# Designing a minibinder against a CHC2-type zinc finger protein

The target is a CHC2-type zinc finger protein from Acididesulfobacillus acetoxydans.

Target sequence: MGIISGNQDVFKLIREIPLREIFKRYSPNPLTLRAGKLWVVCPFHEDKNPSLSFKGDRFHCFGCGTSGDGVDFVAKLYGLTALEAARLIASDFGLAVERDKPLSREQRAEIRERQERRELERAWKQGVDSLFRMACDMRDNLLQMIKPETVDDETMELLINLEHLIDAIITEDDGKIFILLDGGGTYGTY

Starting binder sequence: MSPKTRRALRLASRFGDTSRVFTAFLVQFVIYYVDGDDDDAIEAAIEALAAHRDDLRRVYRRRRRR

Co-folded model of the target and the binder:
């Protein structure tokens, strides 16, 4: 691997770094090889199974849905802006980057796009956390009211379905949470 | 099952293509958080939750758009 030298655009320089090298440098969890692909236990949600994998220069977690490139990974991992993460990566990998030059239109657009994605991720987590708190309170209240010898089928169905939502949220499986909320367009109404 | 639960189920079924899981959430929300059993109050609560669900769906789809 050669050292990248003499370039004006930090984001373009970082794209030339193989994503696996960024993960080797920053990932708190080890990379493992499975069926010809690299996997890692996702650091962004609670899971002991390696659910995060690479495709080209991007990663994707099949458990929580987070995705991005190396800049996004480092930014999320350390709570940095995209520009801060890019500068950190450039420093750690010895890239020559112009630091005092005004940002190009393309760089500003890229920063805005990355920030929007992070804001959407926060909005999702906040909204799901609100559902979780309500669901747990309601489940606990419902369990206190149920008497096994007299509970009807409709009440049991309500409890079972509420538990499905709680379980999906506990496992931080955003795709499953979305499916459970959305109905997929294929669910009939009851 | 209580009359309030039955009413919440009936009203929830009117709000379109809703999963069994979210329907259960709606009904339990009404039972747990809505005082009394006034149909207008129950319907308002269901509408607010459906709006919250729709916001989350929109956020999720935008997060994953590519």
């Amino acid at each position: 691997m050669g050292i990248i030298s003499g370039n004006q655009d930090v984001f373009k320089l970082i794209r030339e770094i193989p994503l696996r090298e960024i993960f080797k440098r920053y990932s708190p969890n080890p990379l493992t090889l499975r069926a010809g692909k690299l996997w890692v236990v996702c650091p962004f949600h609670e899971d002991k199974n390696p659910s995060l994998s690479f495709k080209g220069d991007r990663f994707h977690c099949f458990g929580c849905g987070t995705s991005g490139d190396g800049v996004d990974f480092v930014a999320k991992l350390y709570g940095l802006t995209a520009l801060e993460a890019a500068r950190l990566i450039a420093s750690d990998f010895g890239l020559a980057v112009e630091r005092d030059k005004p940002l190009s239109r393309e760089q500003r657009a890229e920063i805005r796009e990355r920030q929007e994605r992070r804001e959407l991720e926060r909005a999702w987590k906040q909204g799901v956390d609100s559902l979780f708190r309500m669901a747990c309170d309601m489940r606990d209240n419902l369990l206190q009211m149920i008497k096994p010898e007299t509970v009807d089928d409709e009440t049991m169905e309500l409890l079972i379905n509420l538990e499905h939502l709680i379980d999906a949220i506990i496992t931080e499986d955003d795709g499953k949470i979305f499916i459970l909320l959305d109905g997929g367009g294929t669910y009939g109404t009851y | 099952m209580s009359p309030k639960t039955r009413r919440a189920l009936r009203l929830a079924s009117r709000f379109g293509d809703t999963s069994r899981v979210f329907t259960a959430f709606l009904v339990q929300f009404v039972i747990y958080y809505v005082d009394g059993d006034d149909d207008d109050a129950i319907e308002a609560a269901i509408e607010a939750l459906a709006a919250h669900r729709d916001d989350l769906r929109r956020v999720y789809r935008r997060r994953r758009r590519r």

All structures and outcomes here are computed predictions, not laboratory measurements.

## Helix 2 and the target surface around Met138

The first step makes two mutations in the binder's second helix, Q28S and I31L. Gln28 rests against the target's Met138, while Ile31 has no steady partner. The pair is predicted to boost binding and becomes the current lead. Ser28 still meets Met138, Leu31 grazes the target's Leu158, and the binder's Phe25 now reaches the target's Leu162. A smaller residue at 28 may let the helix settle closer, though neither mutation is tested alone.

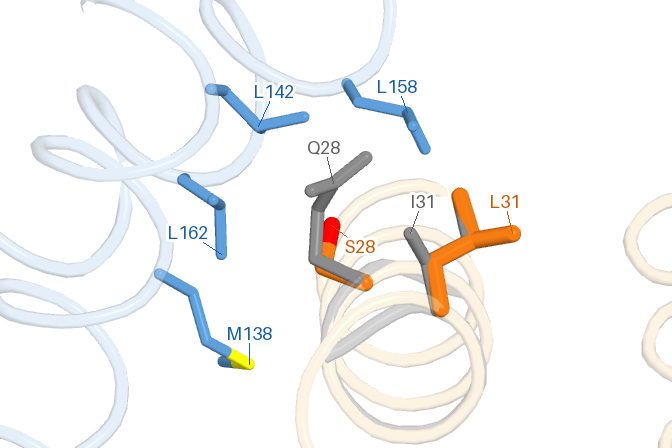
Q28S and I31L near the target's Met138, Leu142, Leu158 and Leu162, with old side chains gray, new ones orange and target residues blue. Dashes in these pictures mark polar contacts in a single prediction; the text goes by what most predictions agree on, which may be fewer bonds.

Next come S19E, F29W, Y33E and R66L. Ser19 hydrogen-bonds to the backbone of the target's Leu180, Phe29 and Tyr33 touch its Met138, and Arg66 pairs with its Glu113. Predicted binding diminishes. Trp29 keeps the old contacts and Leu66 lies against the target's Glu116, Arg117 and Leu120, but the hydrogen bond at 19 and the salt bridge at 66 disappear, and Glu33 finds no partner. Those losses plausibly outweigh the gains.

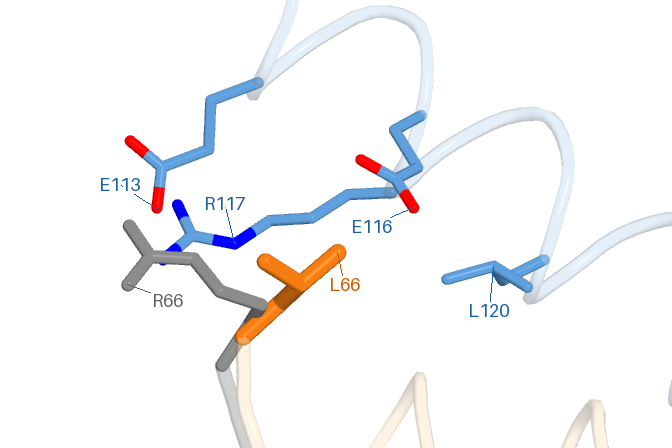
R66L beside the target's Glu113, Glu116, Arg117 and Leu120.

Step 3 combines F25Y, Y32F, R53K and R63P. Phe25 sits in a hydrophobic pocket formed by the target's Leu131, Met134, Ala135, Met138, Leu162 and Leu165. Tyr32 touches the target's Asn141, Arg53 its Leu181, and Arg63 pairs with its Asp174. The set is predicted to diminish binding sharply, leaving no reliable model of the complex. Burying a hydroxyl in the pocket could be costly, as could putting proline in a helix.

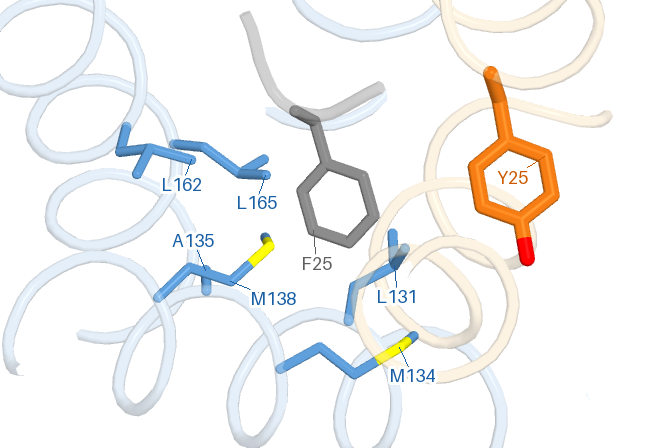
F25Y, overlaid on the lead's pose, among the target's Leu131, Met134, Ala135, Met138, Leu162 and Leu165.

F25I changes the same pocket residue, while R62E replaces an arginine paired with the target's Glu116. Together they diminish predicted binding. Ile25 reaches only Leu165, the salt bridge is gone, and the binder's His52 and Leu56 lose the target's Leu131. Isoleucine seems too short to fill the pocket, and Glu62 may repel Glu116.

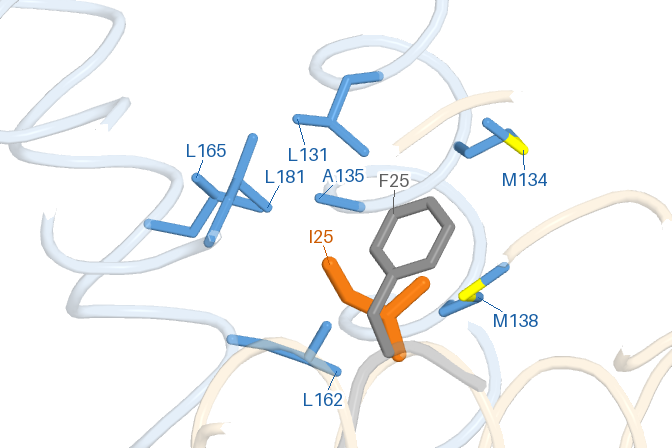
F25I in the target pocket that includes Leu131, Met134, Met138 and Leu165.

## Helix 3 and the surface around Trp124 and Phe178

Step 5 tries V27A, S28A, R57K and R61F. Val27 leans on the target's Leu158 and Ser28 on its Met138, while both arginines lie against its Phe178 and pair with its Asp182. Binding is predicted to diminish. Lys57 preserves those interactions and Ala28 adds the target's Leu162, but Ala27 only brushes Leu158 and Phe61 has no lasting contact. Positions 27 and 61 are therefore the likelier causes.

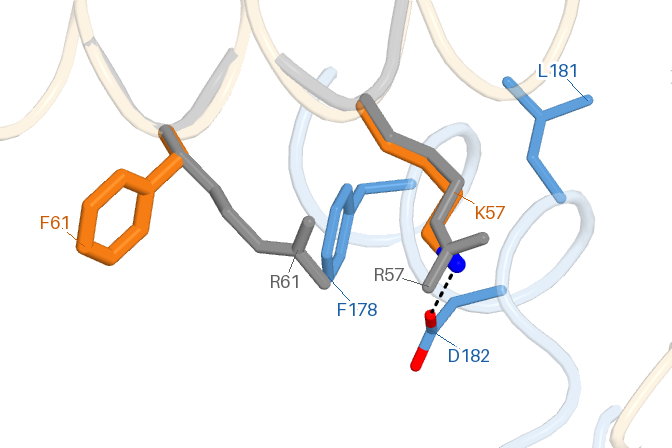
R57K and R61F beside the target's Phe178, Leu181 and Asp182.

F29N, L31F, L56I and Y60V follow. Phe29 covers the target's Met134 and Met138, and Leu31 skims its Leu158. Leu56 meets the target's Trp124, Gly127 and Leu131, and Tyr60 lies against its Trp124, Asp174, Gly175 and Phe178. Predicted binding falls steeply, with no dependable placement of the binder. Removing two aromatic rings probably strips away much of the hydrophobic contact.

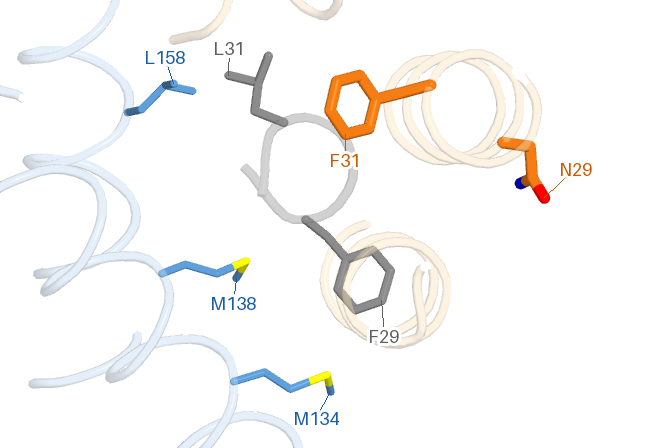
F29N and L31F, overlaid on the lead's pose, near the target's Met134, Met138 and Leu158.

Step 7 pairs Y60M with R62Y, replacing the ring between the target's Trp124 and Phe178 and the arginine that bridges to its Glu116. This is predicted to diminish binding greatly, and no convincing complex emerges. Flexible methionine may substitute poorly for a flat ring, and tyrosine cannot supply arginine's charge.

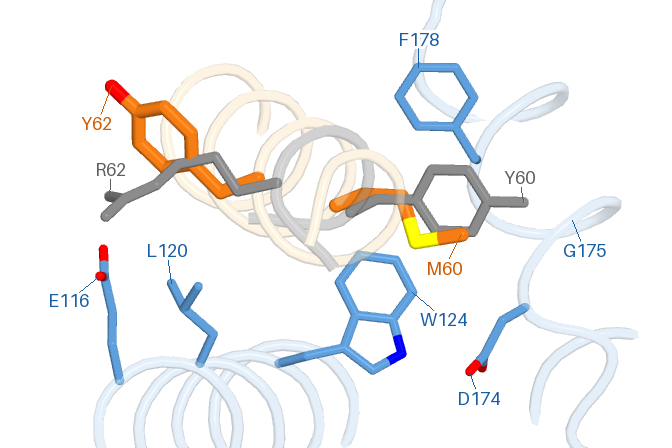
Y60M and R62Y with the target's Glu116, Leu120, Trp124, Asp174, Gly175 and Phe178.

The next mutations are S19I, R20Q, F22L and L56D. Ser19 bonds to the target's Leu180 backbone, Arg20 makes only glancing contacts, Phe22 touches the target's Leu181, and Leu56 sits between its Trp124 and Leu131. Predicted binding drops heavily, and the binder's position becomes uncertain. A charged aspartate in that hydrophobic site is a strong suspect, though Ile19 also lacks serine's hydroxyl.

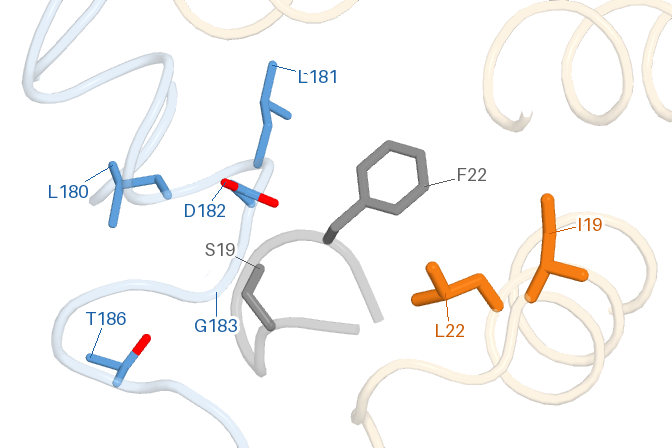
S19I and F22L, overlaid on the lead's pose, near the target's Leu180, Leu181 and Asp182.

Step 9 alters helix 3 with L56S, V59Q, R61K and R63Q. Leu56 and Val59 both press on the target's Trp124, while Arg61 and Arg63 pair with its Asp182 and Asp174, respectively. The result is a large predicted loss of binding, without a trustworthy structure. Polar residues at 56 and 59 probably suit this nonpolar surface poorly, and Gln63 removes a charge.

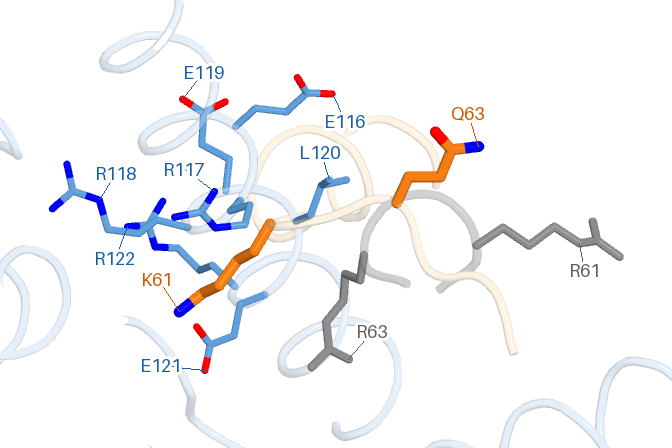
R63Q and R61K, overlaid on the lead's pose, with the target's stretch from Glu116 to Arg122.

V21A trims a residue touching the target's Asn161, Leu165 and Leu180, and Y60F removes the hydroxyl from the ring near its Asp174. These two mutations are predicted to diminish binding severely, with no well-defined complex. Alanine may leave a cavity, or the hydroxyl may matter, although the lead shows no hydrogen bond from it to the target. This step cannot separate the possibilities.

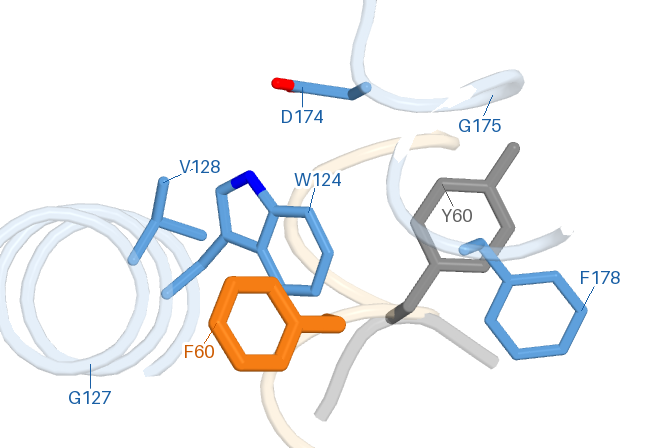
Y60F, overlaid on the lead's pose, among the target's Trp124, Asp174, Gly175 and Phe178.

R53H, R57Y, R63S and R66Y replace four arginines. Arg53 touches the target's Leu181, and the others pair with its Asp182, Asp174 and Glu113, in that order. Predicted binding is far weaker, and the binder cannot be placed with confidence. Helix 3 likely needs some positive charge to complement this acidic surface.

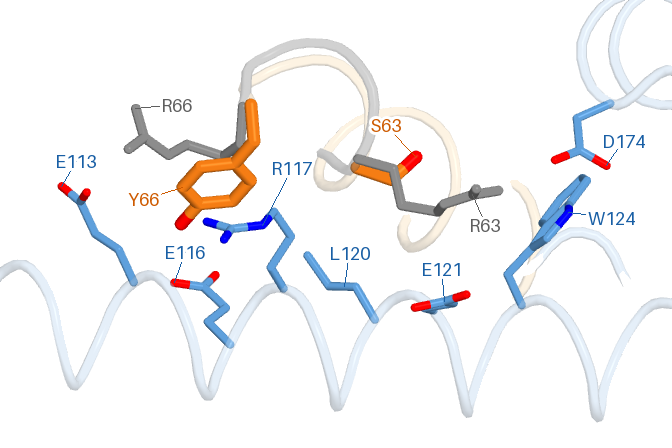
R66Y and R63S near the target's Glu113, Glu116, Arg117, Glu121 and Asp174.

## The edges of both helices and the loop before helix 2

Step 12 introduces D17G, A24S, Y32K and R64F. Asp17 hydrogen-bonds to the target's Tyr187, Ala24 touches its Leu158 and Asn161, Tyr32 meets its Asn141, and Arg64 has no steady partner. The combination is predicted to boost binding, so it becomes the current lead.

Gly17 gives up its contact, but Ser24 adds a hydrogen bond to Asn161, Lys32 reaches the target's Met138 as well as Asn141, and Phe64 settles on its Trp124. The binder's Arg63 leaves Trp124 and pairs with the target's Glu121, while Arg53 bonds to the target's Leu181 backbone. The added hydrogen bonds and aromatic contact could each help, but no single mutation can be credited.

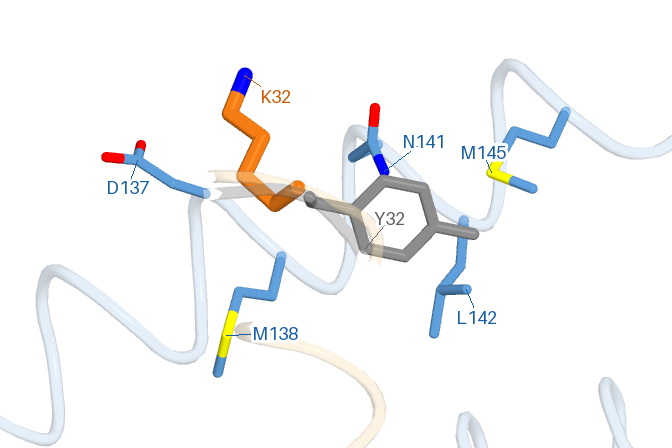
Y32K beside the target's Asp137, Met138, Asn141, Leu142 and Met145.

The new lead then receives V27I, L31K, K32H and R57M. Val27 and, faintly, Leu31 touch the target's Leu158, Lys32 meets its Met138 and Asn141, and Arg57 pairs with its Asp182. Predicted binding is essentially unchanged, so the lead stays. Ile27, Lys31 and His32 keep similar neighbors, and Met57 loses the salt bridge but touches the target's Phe178, Leu181 and Asp182. Packing may compensate for the missing charge.

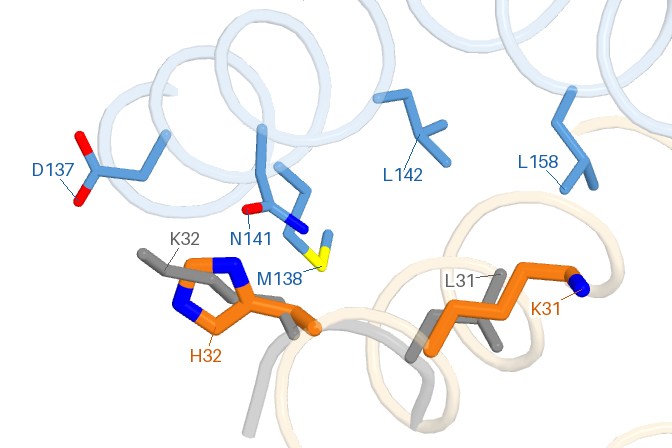
K32H and L31K near the target's Met138, Asn141, Leu142 and Leu158.

L9R, in helix 1, and A50V, in helix 3, change residues with no regular target contact. They neither boost nor diminish predicted binding appreciably and are not kept. Arg9 just brushes the target's Glu154, Glu157 and Leu158, and Val50 stays clear. Merely bringing a positive charge near acids appears insufficient.

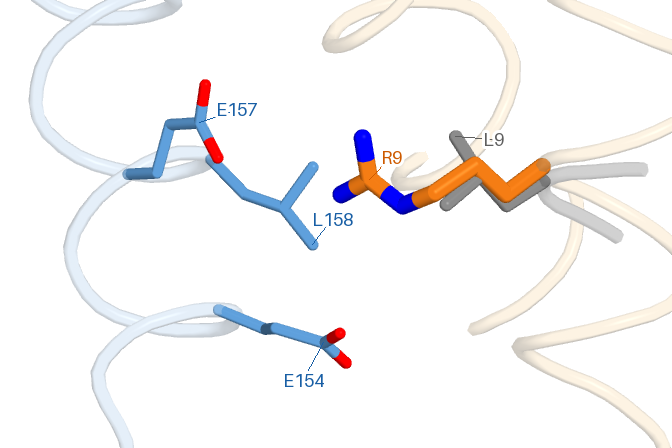
L9R near the target's Glu154, Glu157 and Leu158.

Step 15 makes S19T and Y33L. Ser19 holds its bond to the target's Leu180 backbone, while Tyr33 now hydrogen-bonds to the target's Asp137 and rests on its Met138. Binding is predicted to diminish. Thr19 keeps the backbone bond, but Leu33 loses touch with the target, and the binder's Phe22, Phe29 and Lys32 each shed a contact. Even with a new salt bridge from Lys32 to Asp137, the packing seems looser.

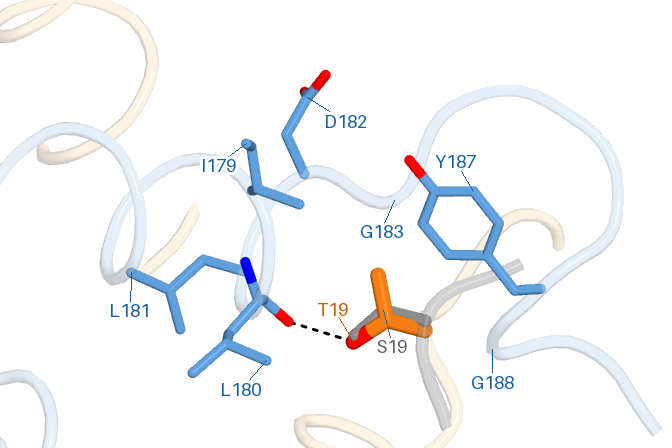
S19T beside the target's Leu180, Leu181, Asp182 and Gly183.

M1H, S19F, S28Y and R61K come next. Met1 touches the target's Asp152 and Glu154, Ser19 bonds to its Leu180, Ser28 fits between its Met138 and Leu162, and Arg61 pairs with its Asp182. Predicted binding diminishes drastically, leaving no credible arrangement of the two proteins. Bulky rings in place of the serines may prevent a close approach.

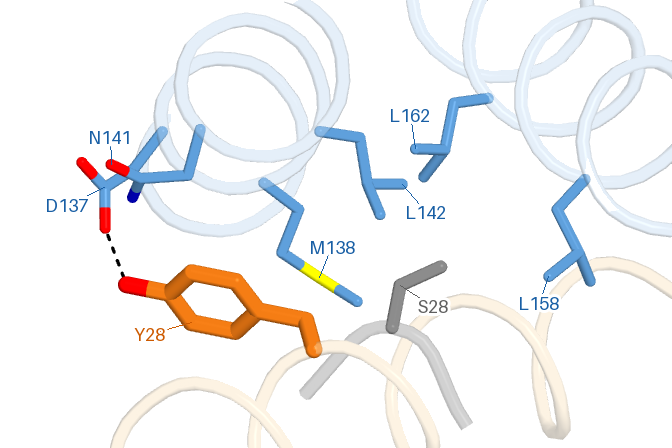
S28Y among the target's Met138, Leu142, Leu158 and Leu162.

S19N and R57K replace the binder residues that bond to the target's Leu180 backbone and pair with its Asp182. Predicted binding holds about level, and the lead is retained. Asn19 and Lys57 reproduce both interactions, which probably explains the tolerance. It also suggests that R57K was not the main problem in step 5.

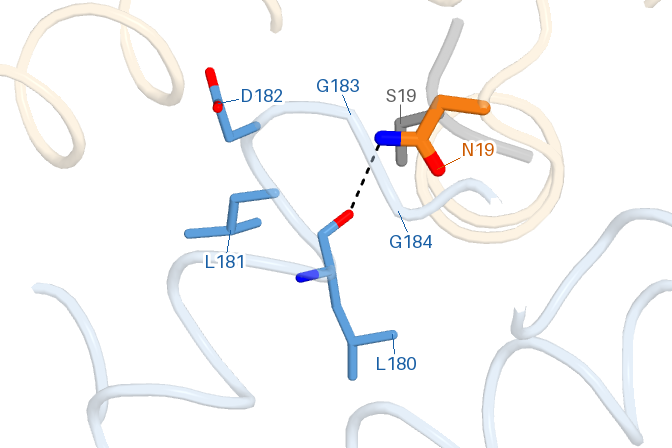
S19N beside the target's loop and helix end, from Leu180 to Gly184.

Y33H and R62L replace the tyrosine bonded to the target's Asp137 and the arginine paired with its Glu116. The prediction shows little change in binding, and neither is adopted. His33 only grazes Asp137, while Leu62 keeps contact with the target's Leu120 without a salt bridge. The contacts do not explain why these losses cost so little, but neither polar interaction appears essential.

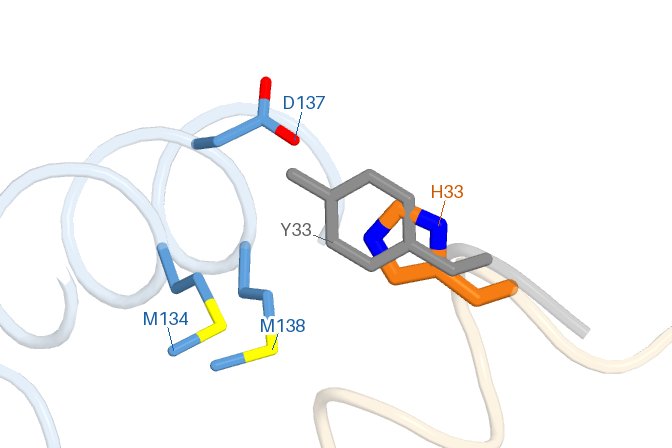
Y33H near the target's Met134, Asp137 and Met138.

## The whole interface

The best design is the lead from step 12, carrying D17G, A24S, Q28S, I31L, Y32K and R64F. It is predicted to bind far better than the starting design, with a confidently modelled interface.

Final binder sequence: MSPKTRRALRLASRFGGTSRVFTSFLVSFVLKYVDGDDDDAIEAAIEALAAHRDDLRRVYRRRFRR

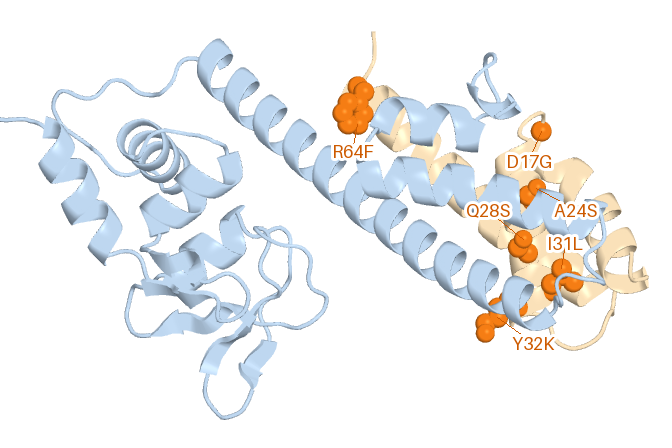
The final complex, with the target pale blue, the binder pale orange and side chains that differ from the start as orange spheres.

The predictions favor two hydrophobic contact regions, although grouped mutations leave individual contributions uncertain. On the binder's helix 2, Phe25 fills the target's pocket around Leu131, Met138 and Leu165, flanked by Val21 and Phe29, with small serines at 24 and 28. On helix 3, Leu56, Val59, Tyr60 and Phe64 surround the target's Trp124.

Around these, the predictions favor serine or asparagine at binder position 19 for the target's Leu180 backbone, tyrosine or histidine at 33, and arginines at 61 and 63 facing the target's Asp182 and Glu121. Positions 31, 32 and 57 accept some variety, and 62 tolerates leucine. The changes to avoid, on these predictions, are replacing Phe25, Leu56 or Tyr60, adding bulky rings at 19 or 28, and stripping positive charge broadly from helix 3.